Biochemist: What surface of the target does this binder cover?

Structural biologist: A mostly helical face of holo-[acyl-carrier-protein] synthase from Bacillaceae, plus a neighboring stretch of strand. Aromatic and aliphatic side chains lie there among lysines and acidic residues.

Biochemist: The target sequence is: MKGGLHIYLIGSDIIEVDKVKESINYFGKKYLLKLYTDKEIDYCMRFYNTYAQNFAARFAVKEAVIKILNPSDYHISFRDIELEKNNDGSCNVRLHNNARILAKNKNINDFSVSLSHEEKYALATVIASVKRGD

The starting design, a 70-residue minibinder, is: NAEDGLSYEQVKRFVESLDSNGNYTMTYVGLIELAKDFIREKEGEKREQAEKALAYLREKFAEYMERRRQ

Backbone model:
Amino acid sequence: MKGGLHIYLIGSDIIEVDKVKESINYFGKKYLLKLYTDKEIDYCMRFYNTYAQNFAARFAVKEAVIKILNPSDYHISFRDIELEKNNDGSCNVRLHNNARILAKNKNINDFSVSLSHEEKYALATVIASVKRGD
Amino acid sequence: NAEDGLSYEQVKRFVESLDSNGNYTMTYVGLIELAKDFIREKEGEKREQAEKALAYLREKFAEYMERRRQ
């Protein structure tokens, strides 16, 4: 009996919080809107003392997901990769537009994400599964 | 503020401050898209500054992407 083969893809990234903070200060909200959804901006801006850490964490998530998707032929906006908070406080990755299409075409699904941040660095690790075969 | 235009020298100084080992794909993509917006929206010196910034960013992003492939 043939079953599907599950392969797991992993992406991780570490982001300097100071560089994210500098980019926000230098380039402003128009820059943020190229990279983050309105929901992500609204969430991060609620944290007066740690907003840059929260932005950096989502930066790391988006970078990690891009490594998993490997979008060589696709134009994917970083806004198309969104970190969502669930009601139970857990996080999930939501894909939009070309990112969603690419994931479907490659059979990449079941994204799991863990993120951590502190004053200097933010870290994200993302795991997804690929069902290959018949 | 930076919302009014994109200075080539500010972009250059910021990119030069990046650690060569860091992960900056999103930074480059965001700045490139911002530069494109200012090229469309601004005239005169502000447009010229954004054009210069875009050319610089494209060059540096290409170098960055090549390092990551290795």

How is each candidate judged?

Structural biologist: Against the incumbent, the best design so far, on which it is built. All structures and binding outcomes here are computed, not measured.

Biochemist: What happens with p.Gln10Leu/p.Val11Ser?

Structural biologist: In the binder's first helix, Gln10 rests on target Tyr26 and Val11 on target Phe27. Predicted binding is far weaker with this pair. No reliable pose emerges, so new contacts are unknown. Losing valine's nonpolar surface may matter, but the swaps cannot be judged separately.

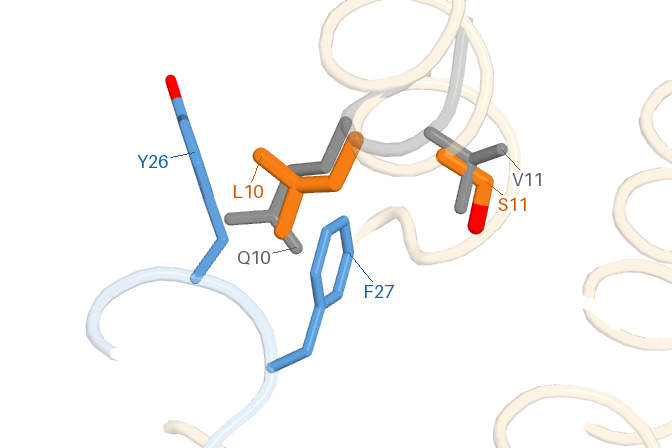
The p.Gln10Leu/p.Val11Ser candidate is laid onto the incumbent's pose, with old side chains gray, new ones orange, and target Tyr26 and Phe27 blue. Only one of the repeated predictions is pictured each time, with dashes for its possible hydrogen bonds; the text counts only contacts that most of the models share.

Biochemist: And p.Ser17Asp?

Structural biologist: Binder Ser17, also in the first helix, hydrogen-bonds to target Lys19 through backbone and side chain. The swap is predicted to diminish binding sharply. Aspartate might seem a natural partner for lysine, but the binder's placement becomes too uncertain for contacts to explain the loss.

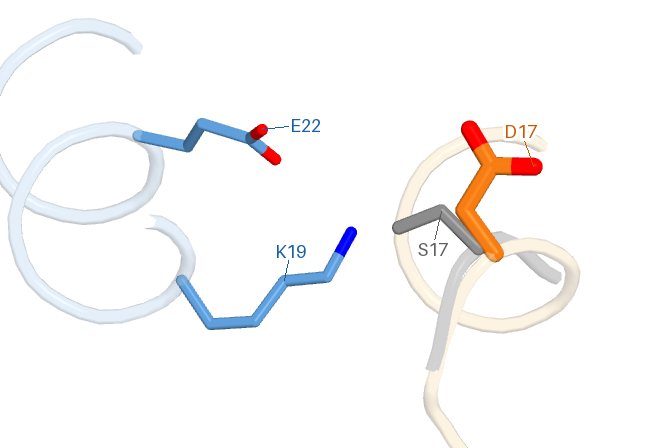
The p.Ser17Asp candidate is laid onto the incumbent's pose near target Lys19 and Glu22.

Biochemist: What about p.Val11Asn?

Structural biologist: This replaces the binder valine lying against target Phe27, and predicted binding is much weaker. Again there is no dependable pose. A polar amide is probably a poor substitute for hydrocarbon beside that ring.

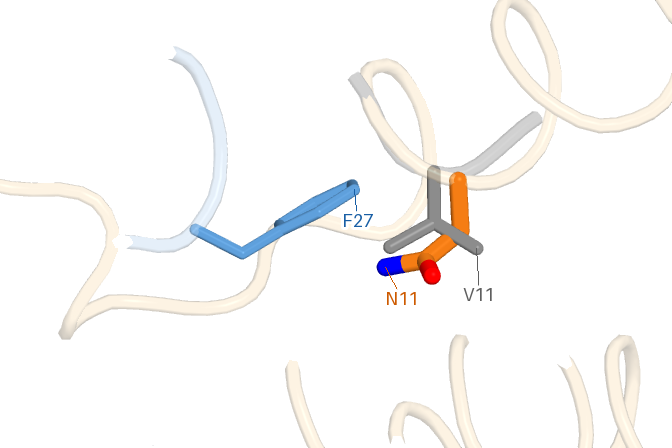
The p.Val11Asn candidate is laid onto the incumbent's pose beside target Phe27.

Biochemist: How does p.Arg13Pro/p.Phe14Leu fare?

Structural biologist: In the binder's first helix, Arg13 has no lasting target contact, while Phe14 nestles against target Glu22, Ser23, Tyr26 and Phe27. Together the swaps are predicted to diminish binding greatly. Neither new residue holds a contact, the pose shifts, and binder Ala2, Leu6 and Val11 leave target Phe27. Proline could disturb the helix, leucine could underfill the ring's space, or both.

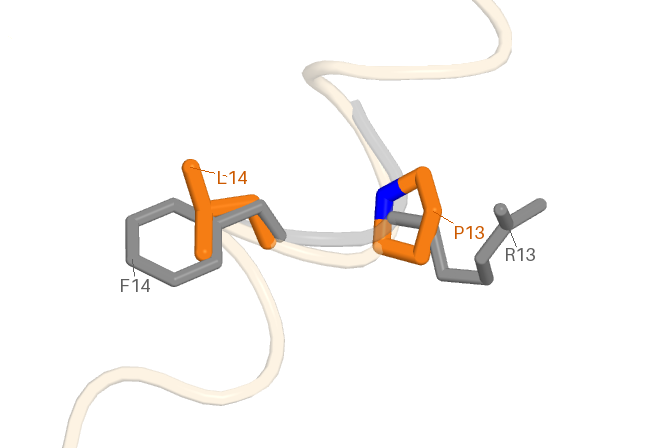
The p.Arg13Pro/p.Phe14Leu swaps appear with the old binder laid onto the new pose and no target residue near enough to draw.

Biochemist: What comes of p.Phe14Tyr/p.Thr25Arg?

Structural biologist: That changes the same ring along with Thr25, in the binder's second helix, which touches target Phe78 and hydrogen-bonds through its backbone to target Glu63. Predicted binding is stronger, so both swaps carry forward. Binder Tyr14 keeps the ring's contacts, leans on target Lys19 and hydrogen-bonds to that residue's backbone. Binder Arg25 only grazes target Glu63, Ile66, Pro71 and Phe78, while binder Phe38 now meets target Lys30. The added hydroxyl is a plausible contributor, though neither swap is isolated.

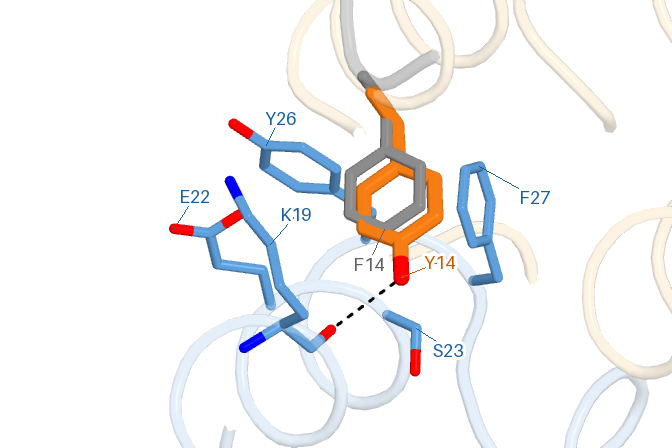
The p.Phe14Tyr swap is shown among target Lys19, Glu22, Ser23, Tyr26 and Phe27.

Biochemist: And p.Asn23Asp?

Structural biologist: Asn23, in a binder loop, touches and hydrogen-bonds to target Asp13. Predicted binding becomes far weaker. The new aspartate puts negative charge beside negative charge and lacks the amide's hydrogen-bond donor, which likely accounts for the loss. Contacts rearrange elsewhere too, with binder Val11 leaving target Phe27.

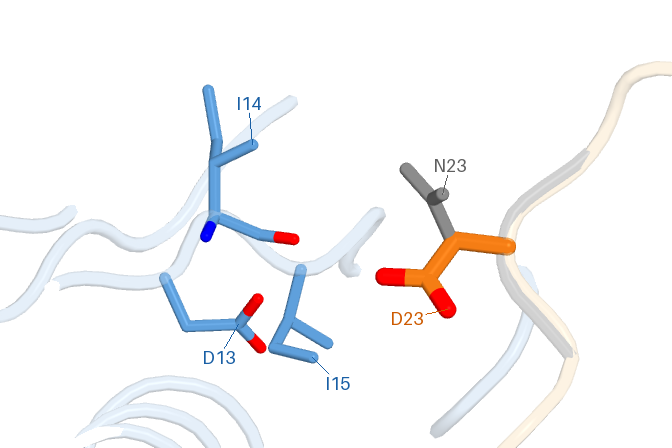
The p.Asn23Asp swap appears near target Asp13, Ile14 and Ile15, with the old binder laid onto the new pose.

Biochemist: What does p.Gly30Gln do?

Structural biologist: Gly30, in the binder's second helix, just brushes target Tyr31, Lys34 and Leu35. Glutamine there is predicted to diminish binding substantially. It reaches target Leu35, but binder Met26 loses that same partner, and binder Ser17 loses its hydrogen bonds to target Lys19. Glycine may allow a close approach that a long side chain obstructs.

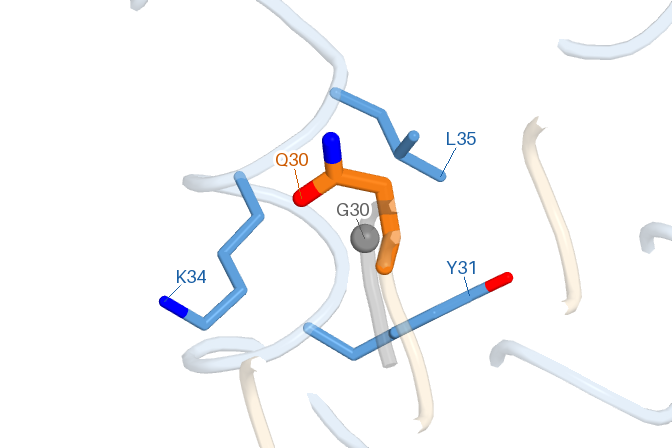
The p.Gly30Gln swap is shown with target Tyr31, Lys34 and Leu35.

Biochemist: What about p.Thr27Ile?

Structural biologist: Binder Thr27, in the same helix, makes only glancing contact with target Tyr31 and Phe59. Predicted binding is far stronger, and this candidate becomes the incumbent. The isoleucine settles against target Phe59, and binder Tyr24 gains contact with target Lys19, although some contacts go, including binder Ser17's side-chain hydrogen bond. Trading a hydroxyl for more hydrocarbon probably suits these aromatic surroundings.

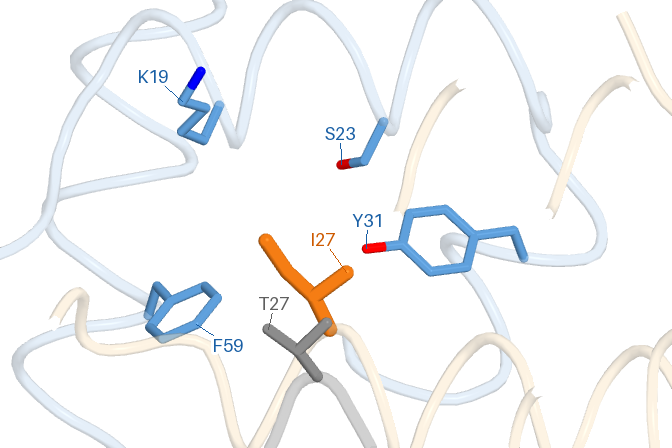
The p.Thr27Ile swap is shown with target Lys19, Ser23, Tyr31 and Phe59.

Biochemist: How does p.Leu18Trp/p.Met26Tyr compare?

Structural biologist: The binder's loop residue Leu18 touches target Lys19. Its Met26, in the second helix, sits among target Leu35, Tyr36, Phe59, Lys62 and Phe78, with a backbone hydrogen bond to target Glu63. The pair leaves predicted binding much weaker. Tryptophan keeps the lysine contact, but tyrosine lies against target Ile15, Val20 and Phe59, hydrogen-bonding to that valine's backbone. A rigid ring may not fit where flexible methionine does, though tryptophan could share responsibility.

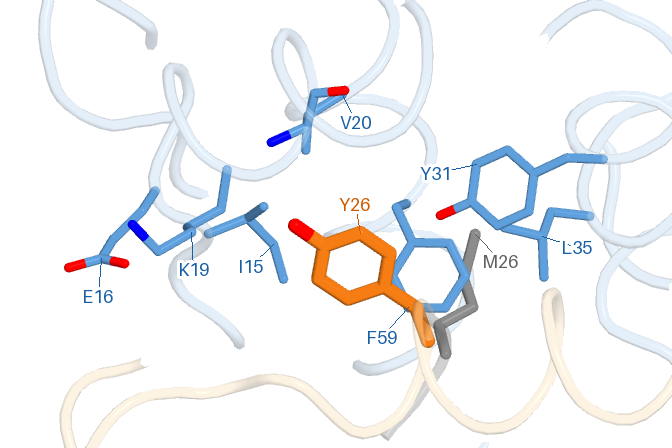
The p.Met26Tyr swap is shown among target Ile15, Glu16, Lys19, Val20, Tyr31, Leu35 and Phe59.

Biochemist: And p.Asp19Ala/p.Asp37Phe?

Structural biologist: Binder Asp19, in a loop, lies near the similarly charged target Glu16, while binder Asp37, in the second helix, forms a salt bridge with target Lys34. This candidate is predicted to diminish binding greatly. Alanine makes no persistent contact, and phenylalanine touches the lysine without pairing its charge. Losing the bridge may outweigh any relief from repulsion, but the effects are not separated.

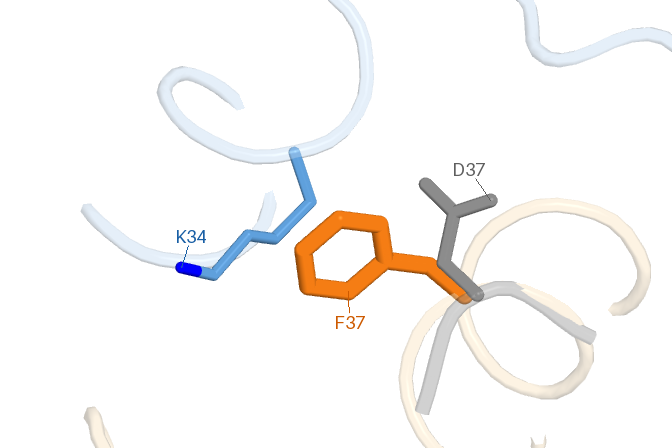
The p.Asp37Phe swap appears beside target Lys34, with the old binder laid onto the new pose.

Biochemist: What happens with p.Arg25Asn/p.Met26Val?

Structural biologist: In the incumbent, Arg25 now forms a salt bridge with target Glu63, and binder Met26 occupies its largely nonpolar niche. Predicted binding is far weaker after the swaps. Asparagine touches and hydrogen-bonds to that glutamate. Valine retains the backbone bond and meets target Leu35, Phe59, Glu63 and Phe78, but misses Tyr36 and Lys62. Its shorter reach is a possible cause, though neither swap appears alone.

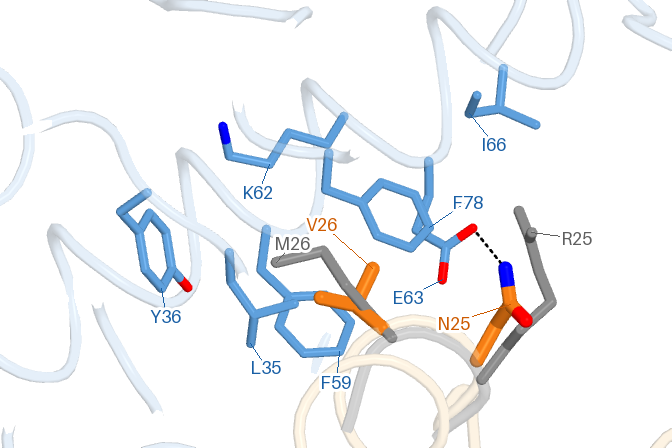
The p.Arg25Asn/p.Met26Val swaps are shown with target Leu35, Tyr36, Phe59, Lys62, Glu63, Ile66 and Phe78.

Biochemist: What about p.Ala2Thr?

Structural biologist: Ala2, in the binder's opening loop, touches target Phe27 and shares a backbone hydrogen bond with target Tyr26. Predicted binding is essentially unchanged, so the incumbent stays. Threonine still touches target Phe27 and hydrogen-bonds to its backbone, apparently an even exchange.

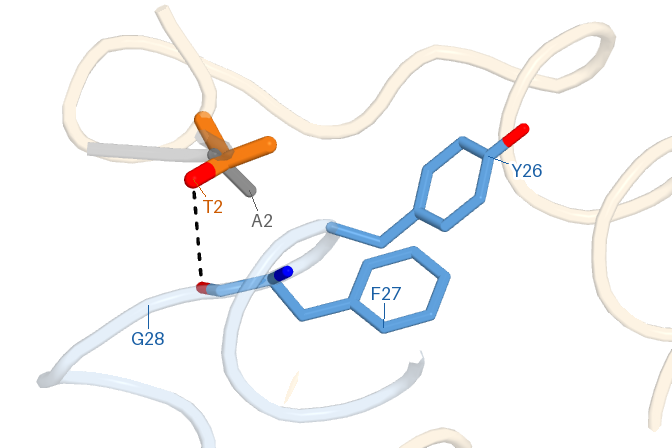
The p.Ala2Thr swap is shown beside target Tyr26, Phe27 and Gly28.

Biochemist: And p.Val11Phe?

Structural biologist: Binder Val11 still rests on target Phe27. With phenylalanine, predicted binding is weaker. The new ring keeps that contact, but binder Ala2 loses it, binder Gln10 leaves target Tyr26, and binder Ser17 loses its backbone bond to target Lys19. Despite some gains elsewhere, the bulk seems to displace neighbors. Taken with the polar replacements, this suggests a preference for something small and nonpolar.

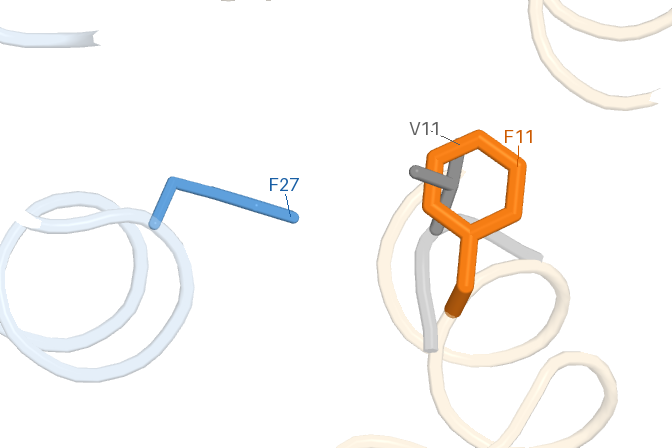
The p.Val11Phe swap is shown against target Phe27.

Biochemist: How does p.Asn23Lys fare?

Structural biologist: The incumbent's Asn23 hydrogen-bonds to target Asp13 and touches target Ile15. Lysine is predicted to diminish binding. It does form a salt bridge with the aspartate, but binder Val11 and Ile27 lose target Phe27 and Phe59, respectively. Accommodating the longer side chain may cost more than the charge pair returns.

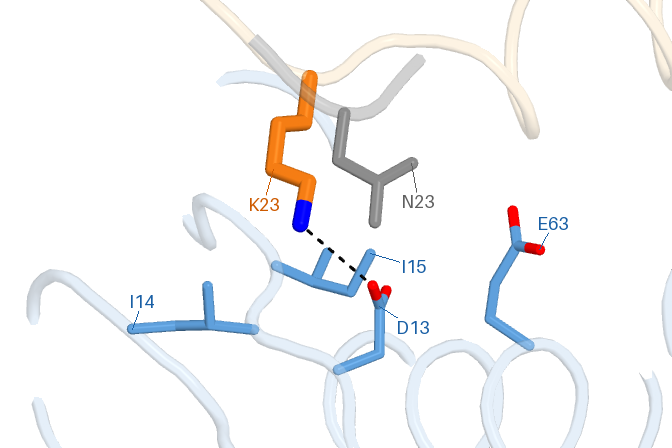
The p.Asn23Lys swap is shown with target Asp13, Ile14, Ile15 and Glu63.

Biochemist: And p.Asn23Phe?

Structural biologist: It removes the same amide from beside target Asp13 and Ile15, and predicted binding is again weaker. The ring lies against target Ile14, Glu16 and Tyr121 but cannot replace the hydrogen bond. A compact, neutral donor appears to suit this spot better than any alternative tried.

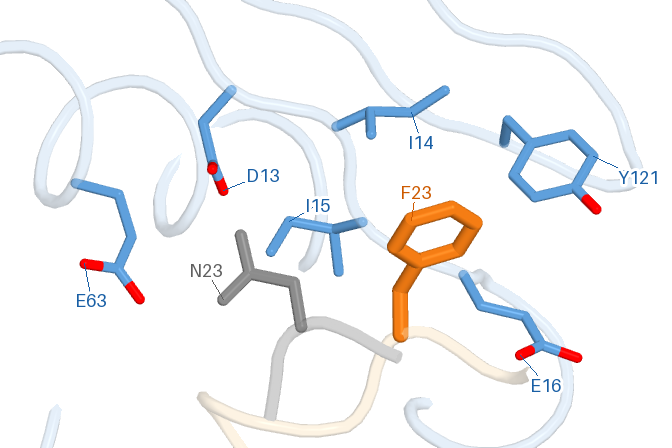
The p.Asn23Phe swap is shown with target Asp13, Ile14, Ile15, Glu16, Glu63 and Tyr121.

Biochemist: What does p.Arg25Met do?

Structural biologist: It replaces the binder arginine paired with target Glu63. Predicted binding holds about level, and the incumbent remains. Methionine hydrogen-bonds to that glutamate through its backbone and rests on target Phe78, which may compensate for the lost salt bridge.

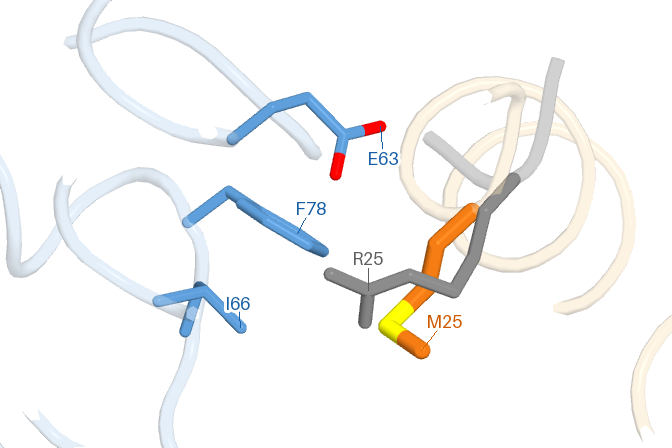
The p.Arg25Met swap is shown with target Glu63, Ile66 and Phe78.

Biochemist: And p.Arg25His?

Structural biologist: Giving up the same bridge to target Glu63 makes little difference to predicted binding, so arginine stays. Histidine makes the same backbone bond and target Phe78 contact as methionine, suggesting that the charge pair is dispensable.

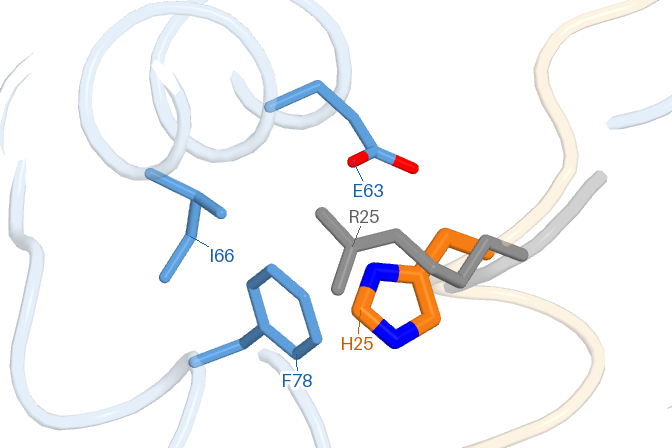
The p.Arg25His swap is shown with target Glu63, Ile66 and Phe78.

Biochemist: Which design ranks highest overall?

Structural biologist: The one carrying p.Phe14Tyr/p.Thr25Arg/p.Thr27Ile, whose predicted binding is far stronger than the starting design's, with a confidently modelled interface. Its sequence is: NAEDGLSYEQVKRYVESLDSNGNYRMIYVGLIELAKDFIREKEGEKREQAEKALAYLREKFAEYMERRRQ

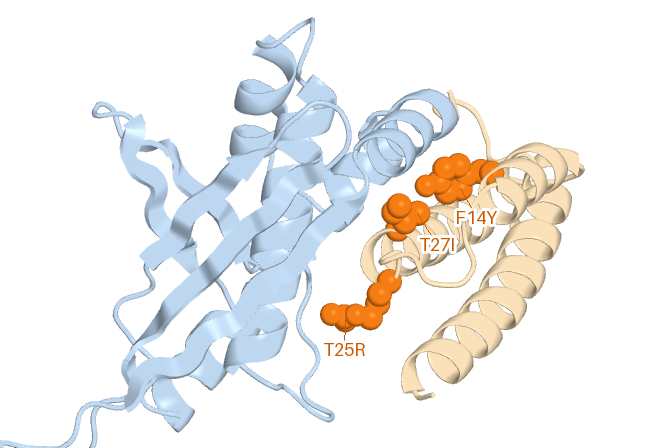
The whole final complex shows the target in pale blue and the binder in pale orange, with side chains that differ from the start as orange spheres.

Biochemist: So what does this target want from a binder?

Structural biologist: The predictions favor closely fitted nonpolar side chains on its aromatic residues. The clearest cases are binder Ile27 against target Phe59 and a compact binder Val11 against target Phe27. They also favor an aromatic Tyr14 and a long, flexible Met26 in the binder, though that evidence comes from paired swaps.

Among polar contacts, they favor binder Asn23 as a neutral donor to target Asp13, binder Ser17 beside target Lys19, and probably an acidic binder residue 37 opposite target Lys34. Binder position 25 accepts arginine, methionine or histidine, and position 2 alanine or threonine. In the binder, the predictions argue against aspartate at 17 or 23, lysine or phenylalanine at 23, polar or bulky residues at 11, and a long side chain in place of Gly30.